# Tuning a helical minibinder against a DUF1795 protein

The target, a DUF1795 domain-containing protein from Methanobrevibacter: MSNLNTCSNEKLSFKYSDEWELEEVPLENNPDCIATLSYEDGSLLNVIAFQSEMPSLDDFKEIIEESLLNDNAEIVSSEIANVGKRQTIQIHSKISIPEIDFEMFSVVFLEEGFVYIFELRTVSDIVSKFMEIVRTIEILE

The starting binder, 69 residues long: RRSRLIRELIEIYDAFREDPSEEIREAFIALIRELKEEDLLDSPEVRKLILDFYALDGSLFSAARRLRR

In silico complex, binder last:
Amino acid sequence: MSNLNTCSNEKLSFKYSDEWELEEVPLENNPDCIATLSYEDGSLLNVIAFQSEMPSLDDFKEIIEESLLNDNAEIVSSEIANVGKRQTIQIHSKISIPEIDFEMFSVVFLEEGFVYIFELRTVSDIVSKFMEIVRTIEILE
Amino acid sequence: RRSRLIRELIEIYDAFREDPSEEIREAFIALIRELKEEDLLDSPEVRKLILDFYALDGSLFSAARRLRR
């Protein structure tokens, strides 16, 4: 039985194992990024939250897909699927640059006027470790 | 030399944040090739910086900007 760490603020909490390290200073180059976790292989999980008046997940999914195609990413899968009782957008994409290929796994959901994005960038096969964190998400209020 | 390359990576990241131009993206790619020649791409420290650079250039970040307007 592993010990789980908790990351929380006034809106959101999630849990992560000791395989992840919470960065002491979030990389504030994206001002909506409220947490960054690193995995032992250098992979990064960013937690992003911002206020938005999106009418639906389907509309936002279309916007995300358009943005990915404009960046020449390969969309491996893009769907709306549940994590527990929460409906989410789940996108798997591949991004290729010279010398490096990496994958992105994104879980996106809307809650009370906020968009929440959990985004993994990885060169390894660690999506199951990412989903362990995603399944612990609680929206606080 | 390792310290120099990591410092240059941070500097290119900062430059791209202020001016997301194709010129800076090309400089980033050239630096990745140099890091590969020095056998540094397996370093978790280097990987984190590279993957974080793609947060600034990432499609979800672009989509988020569109939503806030």
């Amino acid at each position: 039985m592993s010990n789980l760490n908790t990351c929380s603020n006034e809106k959101l909490s999630f849990k992560y194992s000791d395989e992840w390290e919470l960065e002491e200073v979030p990389l504030e180059n994206n001002p909506d990024c409220i947490a960054t976790l690193s995995y032992e292989d250098g992979s990064l999980l960013n937690v992003i939250a911002f206020q938005s008046e999106m009418p639906s997940l389907d509309d936002f999914k279309e916007i995300i897909e358009e943005s990915l195609l404009n960046d020449n990413a390969e969309i491996v899968s893009s769907e709306i699927a549940n994590v527990g009782k929460r409906q989410t957008i789940q996108i798997h994409s591949k991004i290729s640059i010279p010398e490096i290929d990496f994958e992105m796994f994104s879980v996106v959901f809307l809650e009370e006027g906020f968009v929440y994005i959990f985004e993994l960038r990885t060169v390894s096969d660690i999506v199951s470790k990412f989903m362990e964190i995603v399944r612990t998400i609680e929206i606080l209020e | 030399r390792r310290s120099r390359l990591i410092r240059e990576l941070i500097e290119i990241y900062d430059a791209f944040r202020e001016d997301p131009s194709e010129e800076i993206r090309e400089a980033f790619i050239a630096l990745i090739r140099e890091l590969k020649e020095e056998d540094l791409l397996d370093s978790p420290e280097v990987r984190k910086l590279i993957l974080d650079f793609y947060a600034l250039d990432g499609s979800l970040f672009s989509a988020a900007r569109r939503l806030r307007r």

The target site spanned a set of strands (including L44, I48, F50, F102, E119 and R121), a helix running past F60, I64 and D71, and loops around N30 and E99. All structures and binding outcomes here came from computation, not experiment. Each variant was built on and compared with the best design so far, called the reference. Mutations always refer to the binder.

1. L51F+A63L+L67F changed one position in helix 3 and two in helix 4. Their original contacts were unknown, because the starting binder could not be placed reliably. The takeaway: predicted binding improved, and this became the reference. F51 settled against target G42, S43, L44, F102, R121 and T122. L63 met target I64 and S67, while F67 lay against target M54 and I63 and hydrogen-bonded through its backbone to target S52. The larger hydrophobic side chains probably anchored both helices, though their shares could not be separated.

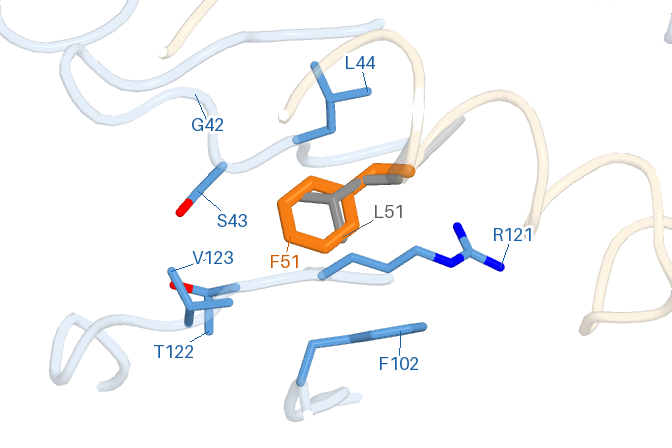
L51F beside target L44, F102 and R121, with the old side chain in gray, the new one in orange and target residues in blue. Only one of the repeated predictions is pictured each time, with dashes for its possible hydrogen bonds; the text counts only contacts that most of the models share.

2. P44H+F51L+A64F replaced a proline resting on target D41, the ring beside target F102, and an alanine against target D32 and F50. Once these were introduced, the modelled interaction weakened sharply, and the reference stayed. The binder no longer had a dependable placement. Losing one ring or crowding another into position 64 could have contributed, as could the histidine.

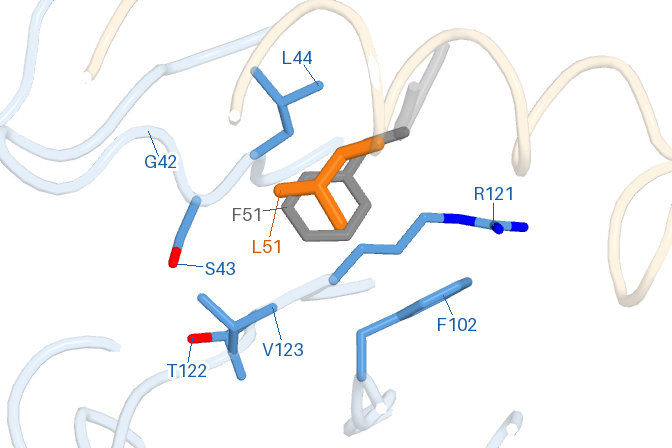
F51L with target G42, L44, F102 and R121.

3. S59P altered a helix 4 serine that only grazed target S67, D71 and R121. Swapped into the reference, it boosted predicted binding and was kept. P59 nestled against target S67, L68 and D71, with a backbone hydrogen bond to that serine. Proline often suits the start of a helix, and it probably added both rigidity and nonpolar contact.

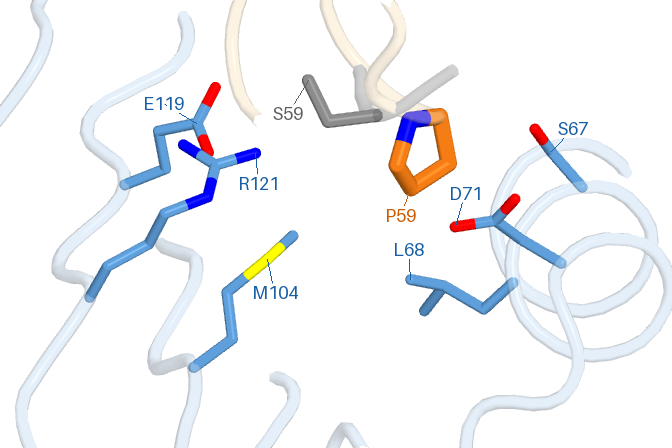
S59P with target S67, L68 and D71.

4. I50L+F61Y changed a helix 3 residue touching target I100 and a helix 4 ring against target N30, C33, N46 and I48. The pair likely disfavored complex formation and was dropped. Both new side chains kept those partners, but helix 2 lost contacts with target P98, E99 and I100, including the K36 salt bridge. The local contacts did not explain that loss.

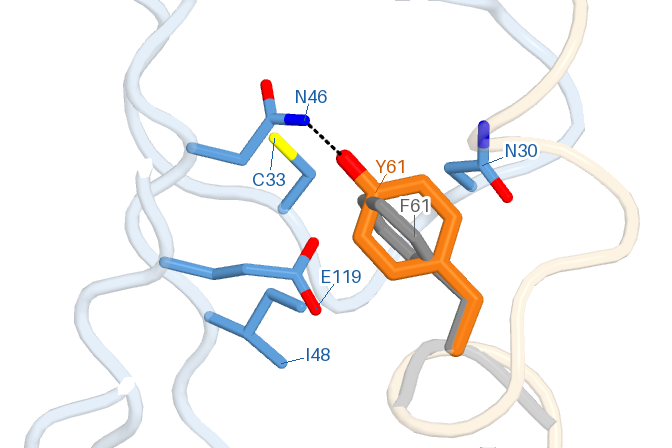
F61Y with target N30, C33, N46 and I48.

5. A64L+R68Y replaced two residues touching target D32 and F50, with R68, just beyond helix 4, also forming a salt bridge to the aspartate. Predicted binding deteriorated, so the reference stood. L64 reached target I48 and F50, but Y68 could offer no charge to target D32, and binder F61 lost target C33 and N46. The missing salt bridge and extra bulk were both plausible causes.

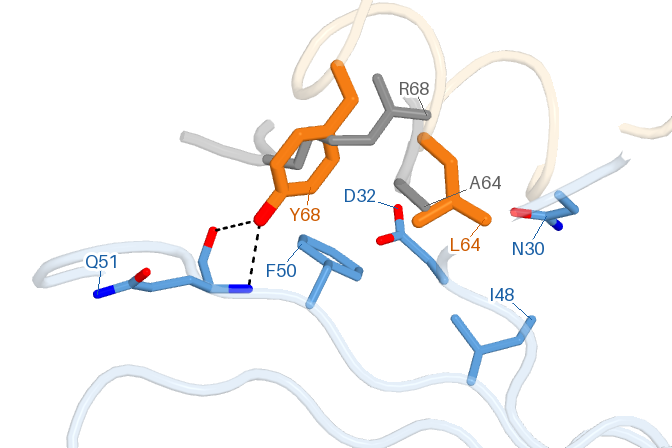
R68Y and A64L near target D32, I48 and F50, with the old binder laid onto the new pose.

6. I29V+R47E+F51A altered a helix 2 contact with target P98, an arginine hydrogen-bonded to the backbone of target D41, and the ring beside target F102. With these in place, the modelled interaction weakened, and the variant was set aside. The binder shifted, bringing V29 to target D71, A51 to target I100 and E47 next to target E99. Both the lost ring and the pairing of like charges may have hurt.

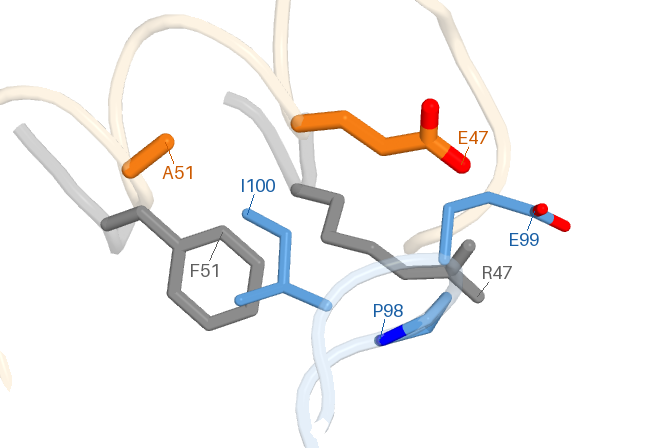
F51A and R47E near target P98, E99 and I100, with the old binder laid onto the new pose.

7. L60K+L63E+R65K put new charged residues into helix 4. L60 had touched target M104, I117 and E119, L63 had met target I64 and S67, and R65 had brushed target N30 and D32. The change impaired predicted binding and was not kept. The binder moved: K60 made a backbone hydrogen bond to target S67, E63 hardly reached the target, and F61 took over target I117 and E119. This largely nonpolar patch probably accommodated charges poorly.

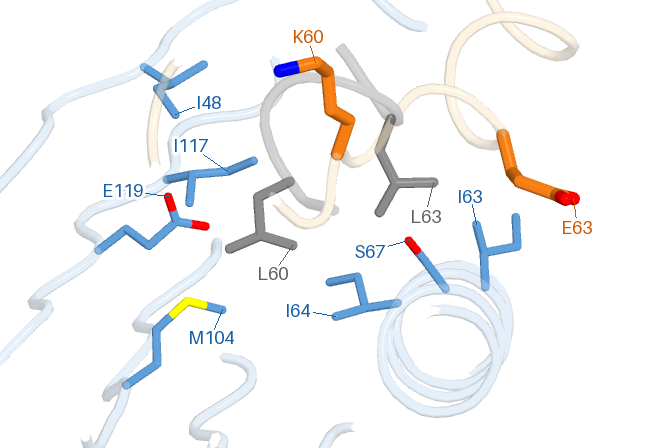
L60K and L63E with target I63, I64, S67 and I117.

8. Y13W+L56H+R68K changed a helix 1 contact with target L27, a helix 3 leucine skimming target N29 and N30, and the arginine paired with target D32. The combination likely disfavored the complex and was discarded. W13 only grazed target E28, H56 met target N29, and K68 preserved the salt bridge. Keeping that charge was not enough, and the lost contact with target L27 may have mattered.

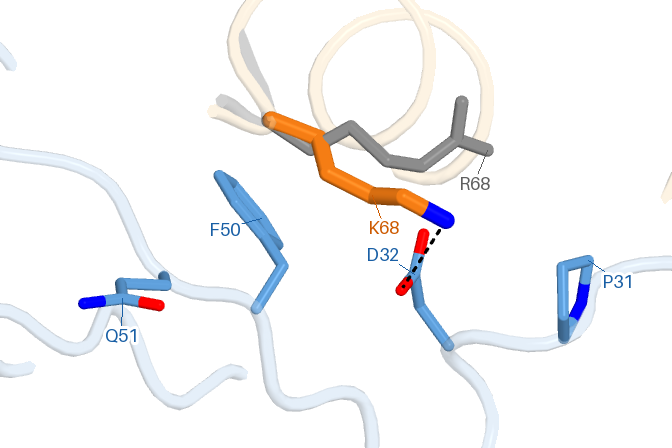
R68K with target D32 and F50.

9. R47T+L60I+R68T removed the arginines bound to target D41 and D32 and reshaped the leucine on target M104, I117 and E119. Here predicted binding deteriorated badly, leaving the reference in place. T47 touched only target G42, T68 only target F50, and I60 no longer reached target M104. Threonine was presumably too short to replace either arginine's polar link.

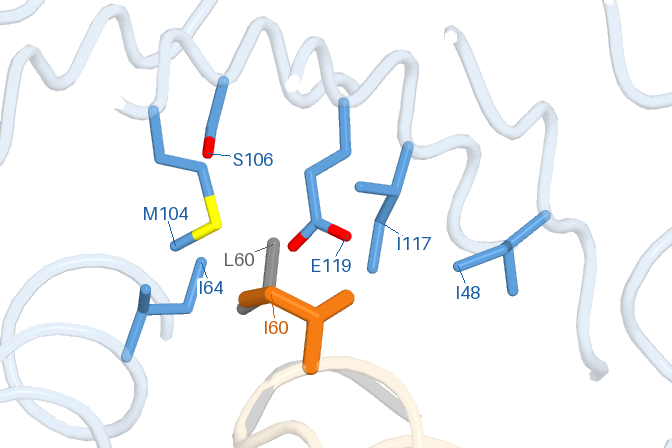
L60I with target M104, I117 and E119.

10. E18R+L60A changed a helix 1 residue with no lasting target contact and that same leucine. Once the pair was introduced, the modelled interaction strengthened, giving a new reference. R18 also stayed clear of the target. A60 kept target I117 and gained a backbone hydrogen bond to target E119, while P59 traded target S67 and D71 for target M104. A smaller side chain may have let the helix sit closer, although a charge effect from R18 could not be excluded.

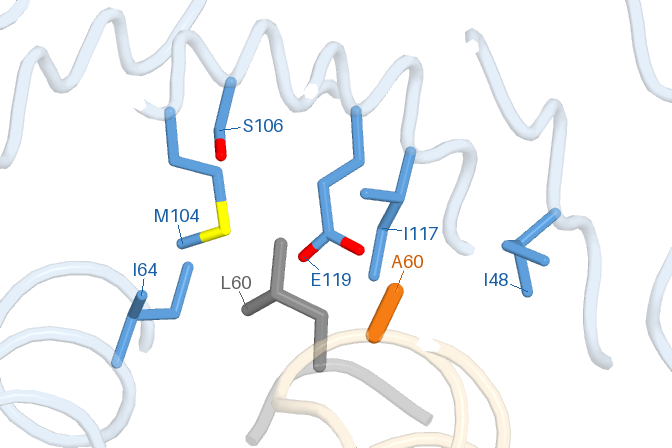
L60A with target M104, I117 and E119.

11. F67Y added a hydroxyl to the ring lying on target M54 and I63. Swapped into the reference, it did not appreciably alter predicted binding, and phenylalanine stayed. Y67 kept the same partners and the backbone hydrogen bond to target S52, suggesting that the ring did the work.

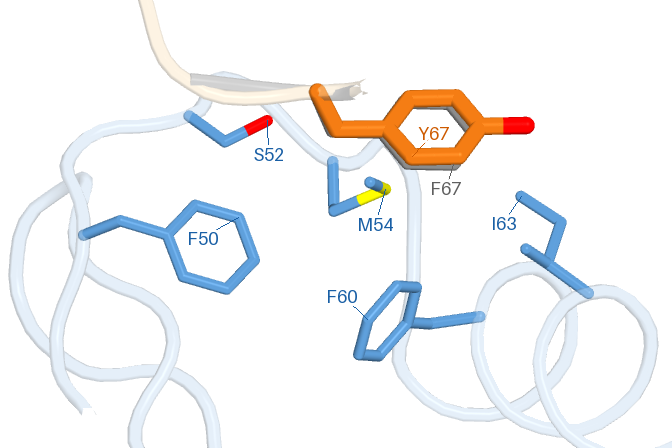
F67Y with target S52, M54 and I63.

12. R65H replaced a helix 4 arginine that just reached target D32. It likely left complex formation about the same and was not adopted. H65 made no persistent contact, consistent with a position outside the core interface.

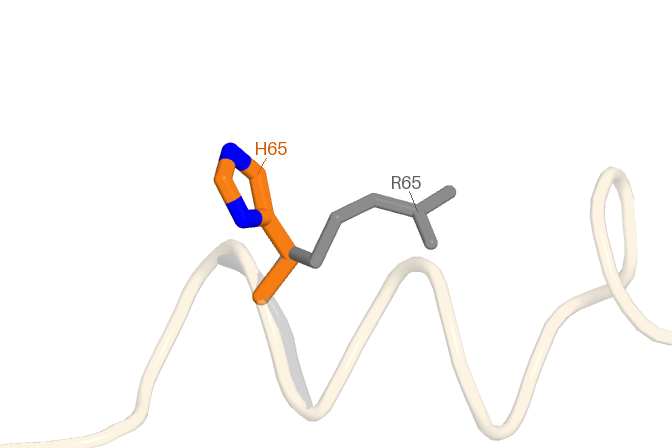
R65H, with no target residue near enough to be drawn.

13. A60N+F61L+A64M reworked the helix 4 face that met target I117 and E119, target C33 and I48, and target D32 and F50, respectively. Predicted binding fell steeply, and the reference held. N60 hydrogen-bonded to target E119 but lost target I117, L61 merely brushed target N30, and M64 reached target I48 and F50. Enlarging both alanines while removing the ring probably spoiled a close fit.

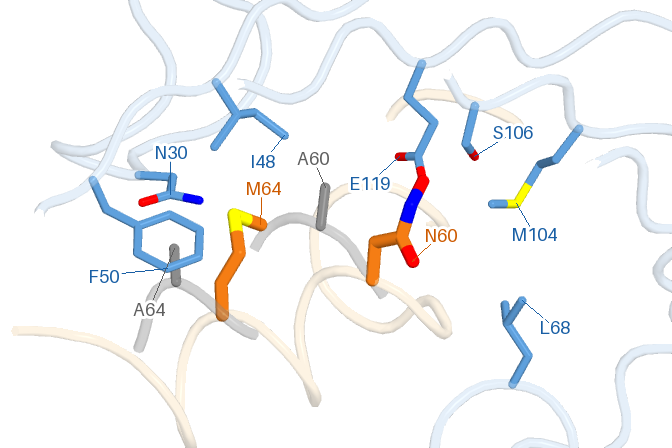
A60N and A64M with target I48, F50 and E119.

14. A55Q lengthened a helix 3 alanine lying just within reach of target N46 and R121. With this single mutation, the modelled interaction weakened greatly, so alanine stayed. Q55 hydrogen-bonded to target N46, yet the distant binder R69 lost its salt bridge to target E53. There was probably too little room for glutamine, and a new hydrogen bond did not compensate.

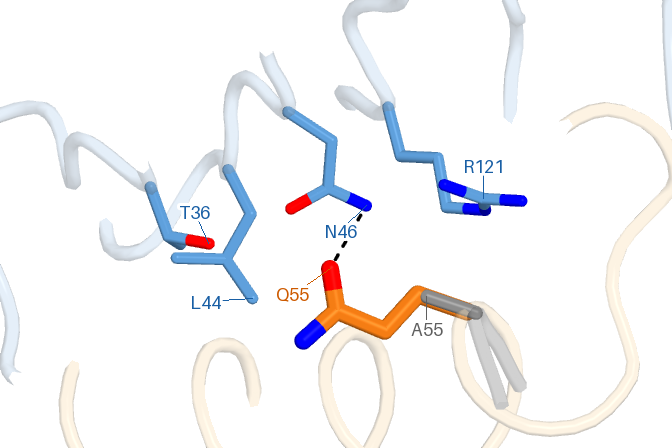
A55Q with target L44, N46 and R121.

15. D52L+A55K+L63M changed the same alanine, a helix 3 aspartate on target L44 and the leucine on target I64. These severely impaired predicted binding and were dropped. L52 lost contact, K55 took its place on target L44, and M63 added target F60. The result fitted the idea of limited room at position 55, without isolating it.

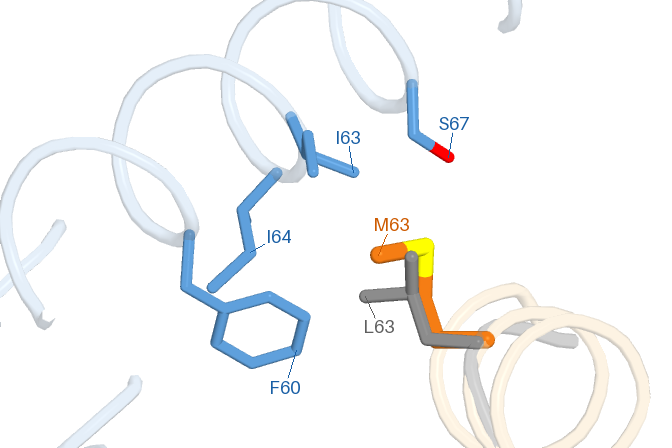
L63M with target F60 and I64.

16. R17N+I32W+A64I altered a helix 1 contact with target N29, a helix 2 contact with target E99 and I100, and the alanine on target D32 and F50. The set was predicted to strongly disfavor the complex and was not retained. N17 hydrogen-bonded to target N29, W32 moved to target I97 and P98, and I64 added target I48. Binder A60 lost its hydrogen bond to target E119, perhaps because bulk at position 64 lifted helix 4.

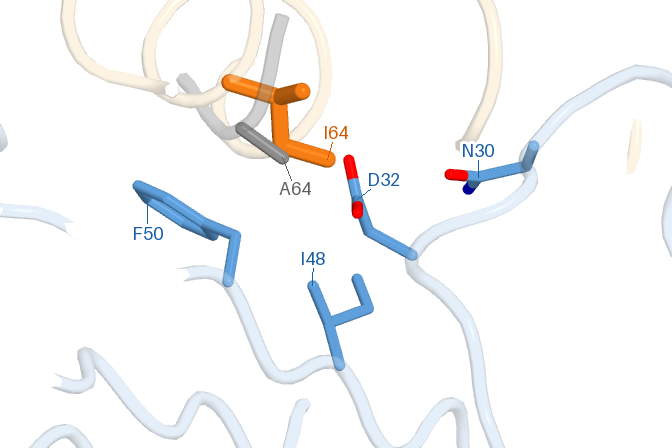
A64I with target D32, I48 and F50.

17. F51L+D52Q+L56Q changed helix 3 at the ring beside target F102, the aspartate on target L44 and the leucine near target N30. The takeaway: predicted binding held roughly steady, and the reference remained. L51 kept only target L44, F102 and R121, while Q52 and Q56 hydrogen-bonded to target N46 and N30, respectively. Those bonds may have offset the smaller footprint, so the ring was not indispensable.

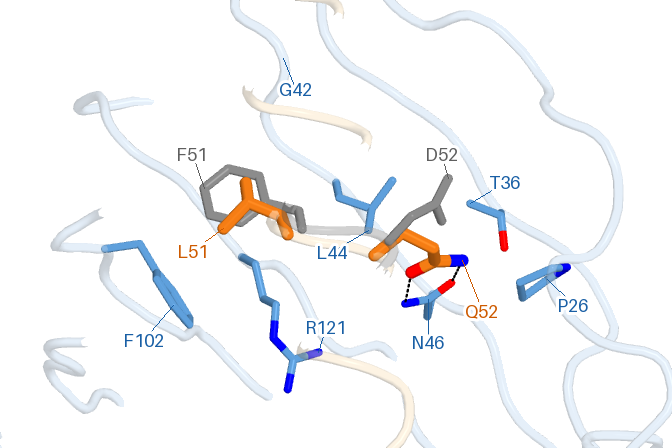
F51L and D52Q with target L44, N46, F102 and R121.

18. R17E+P20Q+D52G replaced the arginine on target N29, a loop proline away from the target and the aspartate on target L44. Once these were introduced, the modelled interaction strengthened, and the variant became the reference. E17 kept target N29 and hydrogen-bonded to target N30, Q20 made no stable contact, and G52 only skimmed target L44. The new bond, or removing a charge beside that leucine, could have helped.

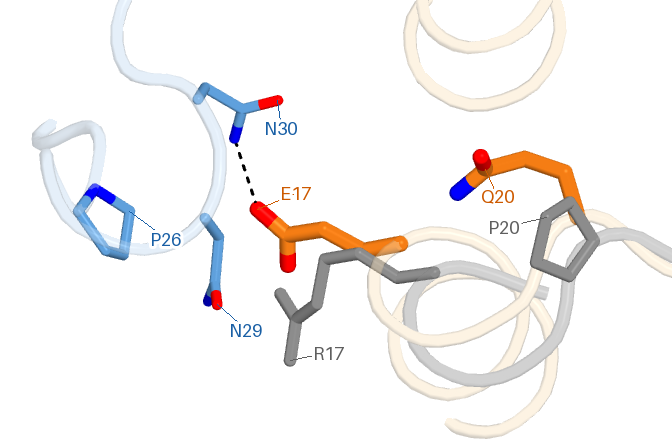
R17E and P20Q with target P26, N29 and N30.

19. I29K+L41V+S62R changed the contact with target P98, a loop leucine on target I100 and a helix 4 serine with no regular partner. The mutations impaired predicted binding and were left out. R62 gained hydrogen bonds to target S67 and a salt bridge to target D71, but K29 only grazed target E99, and V41 and I32 both lost target I100. The lost hydrophobic contact probably outweighed the polar gains.

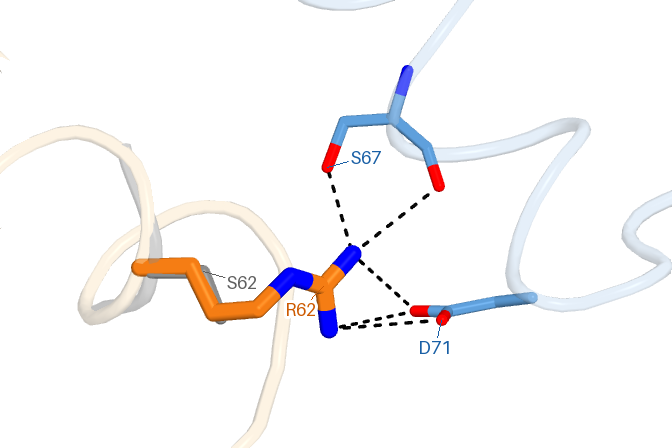
S62R with target S67 and D71.

Variant 18 was the best overall, with a confidently modelled interface and far better predicted binding than the start. It carried R17E+E18R+P20Q+L51F+D52G+S59P+L60A+A63L+L67F.

Its sequence: RRSRLIRELIEIYDAFERDQSEEIREAFIALIRELKEEDLLDSPEVRKLIFGFYALDGPAFSLARRFRR

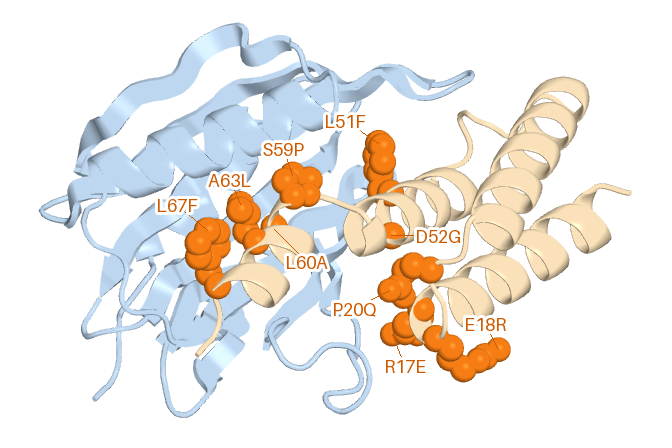
The final complex, with the target in pale blue, the binder in pale orange and side chains that differ from the start as orange spheres.

For this target, the predictions favored a hydrophobic core on binder helices 3 and 4. F51 and Y54 covered target F102 and R121, F61 met target C33 and I48, and either phenylalanine or tyrosine at 67 lay on target M54 and I63. P59 and L63 fitted against the target's helix. Between the large residues, the models preferred alanine at 55, 60 and 64, although only position 55 was tested alone.

Around that core, the favored design held the target's P98–I100 loop with nonpolar I29, I32, L41 and I50. Binder R33 and K36 paired with target E99, K48 with target E23 and R68 with target D32, while R47 and E17 hydrogen-bonded to target D41 and N30, respectively. The predictions argued against enlarging the three alanines, putting charges at 60 and 63, stripping the arginines from 47 and 68, or giving up hydrophobic fit for extra polar contacts.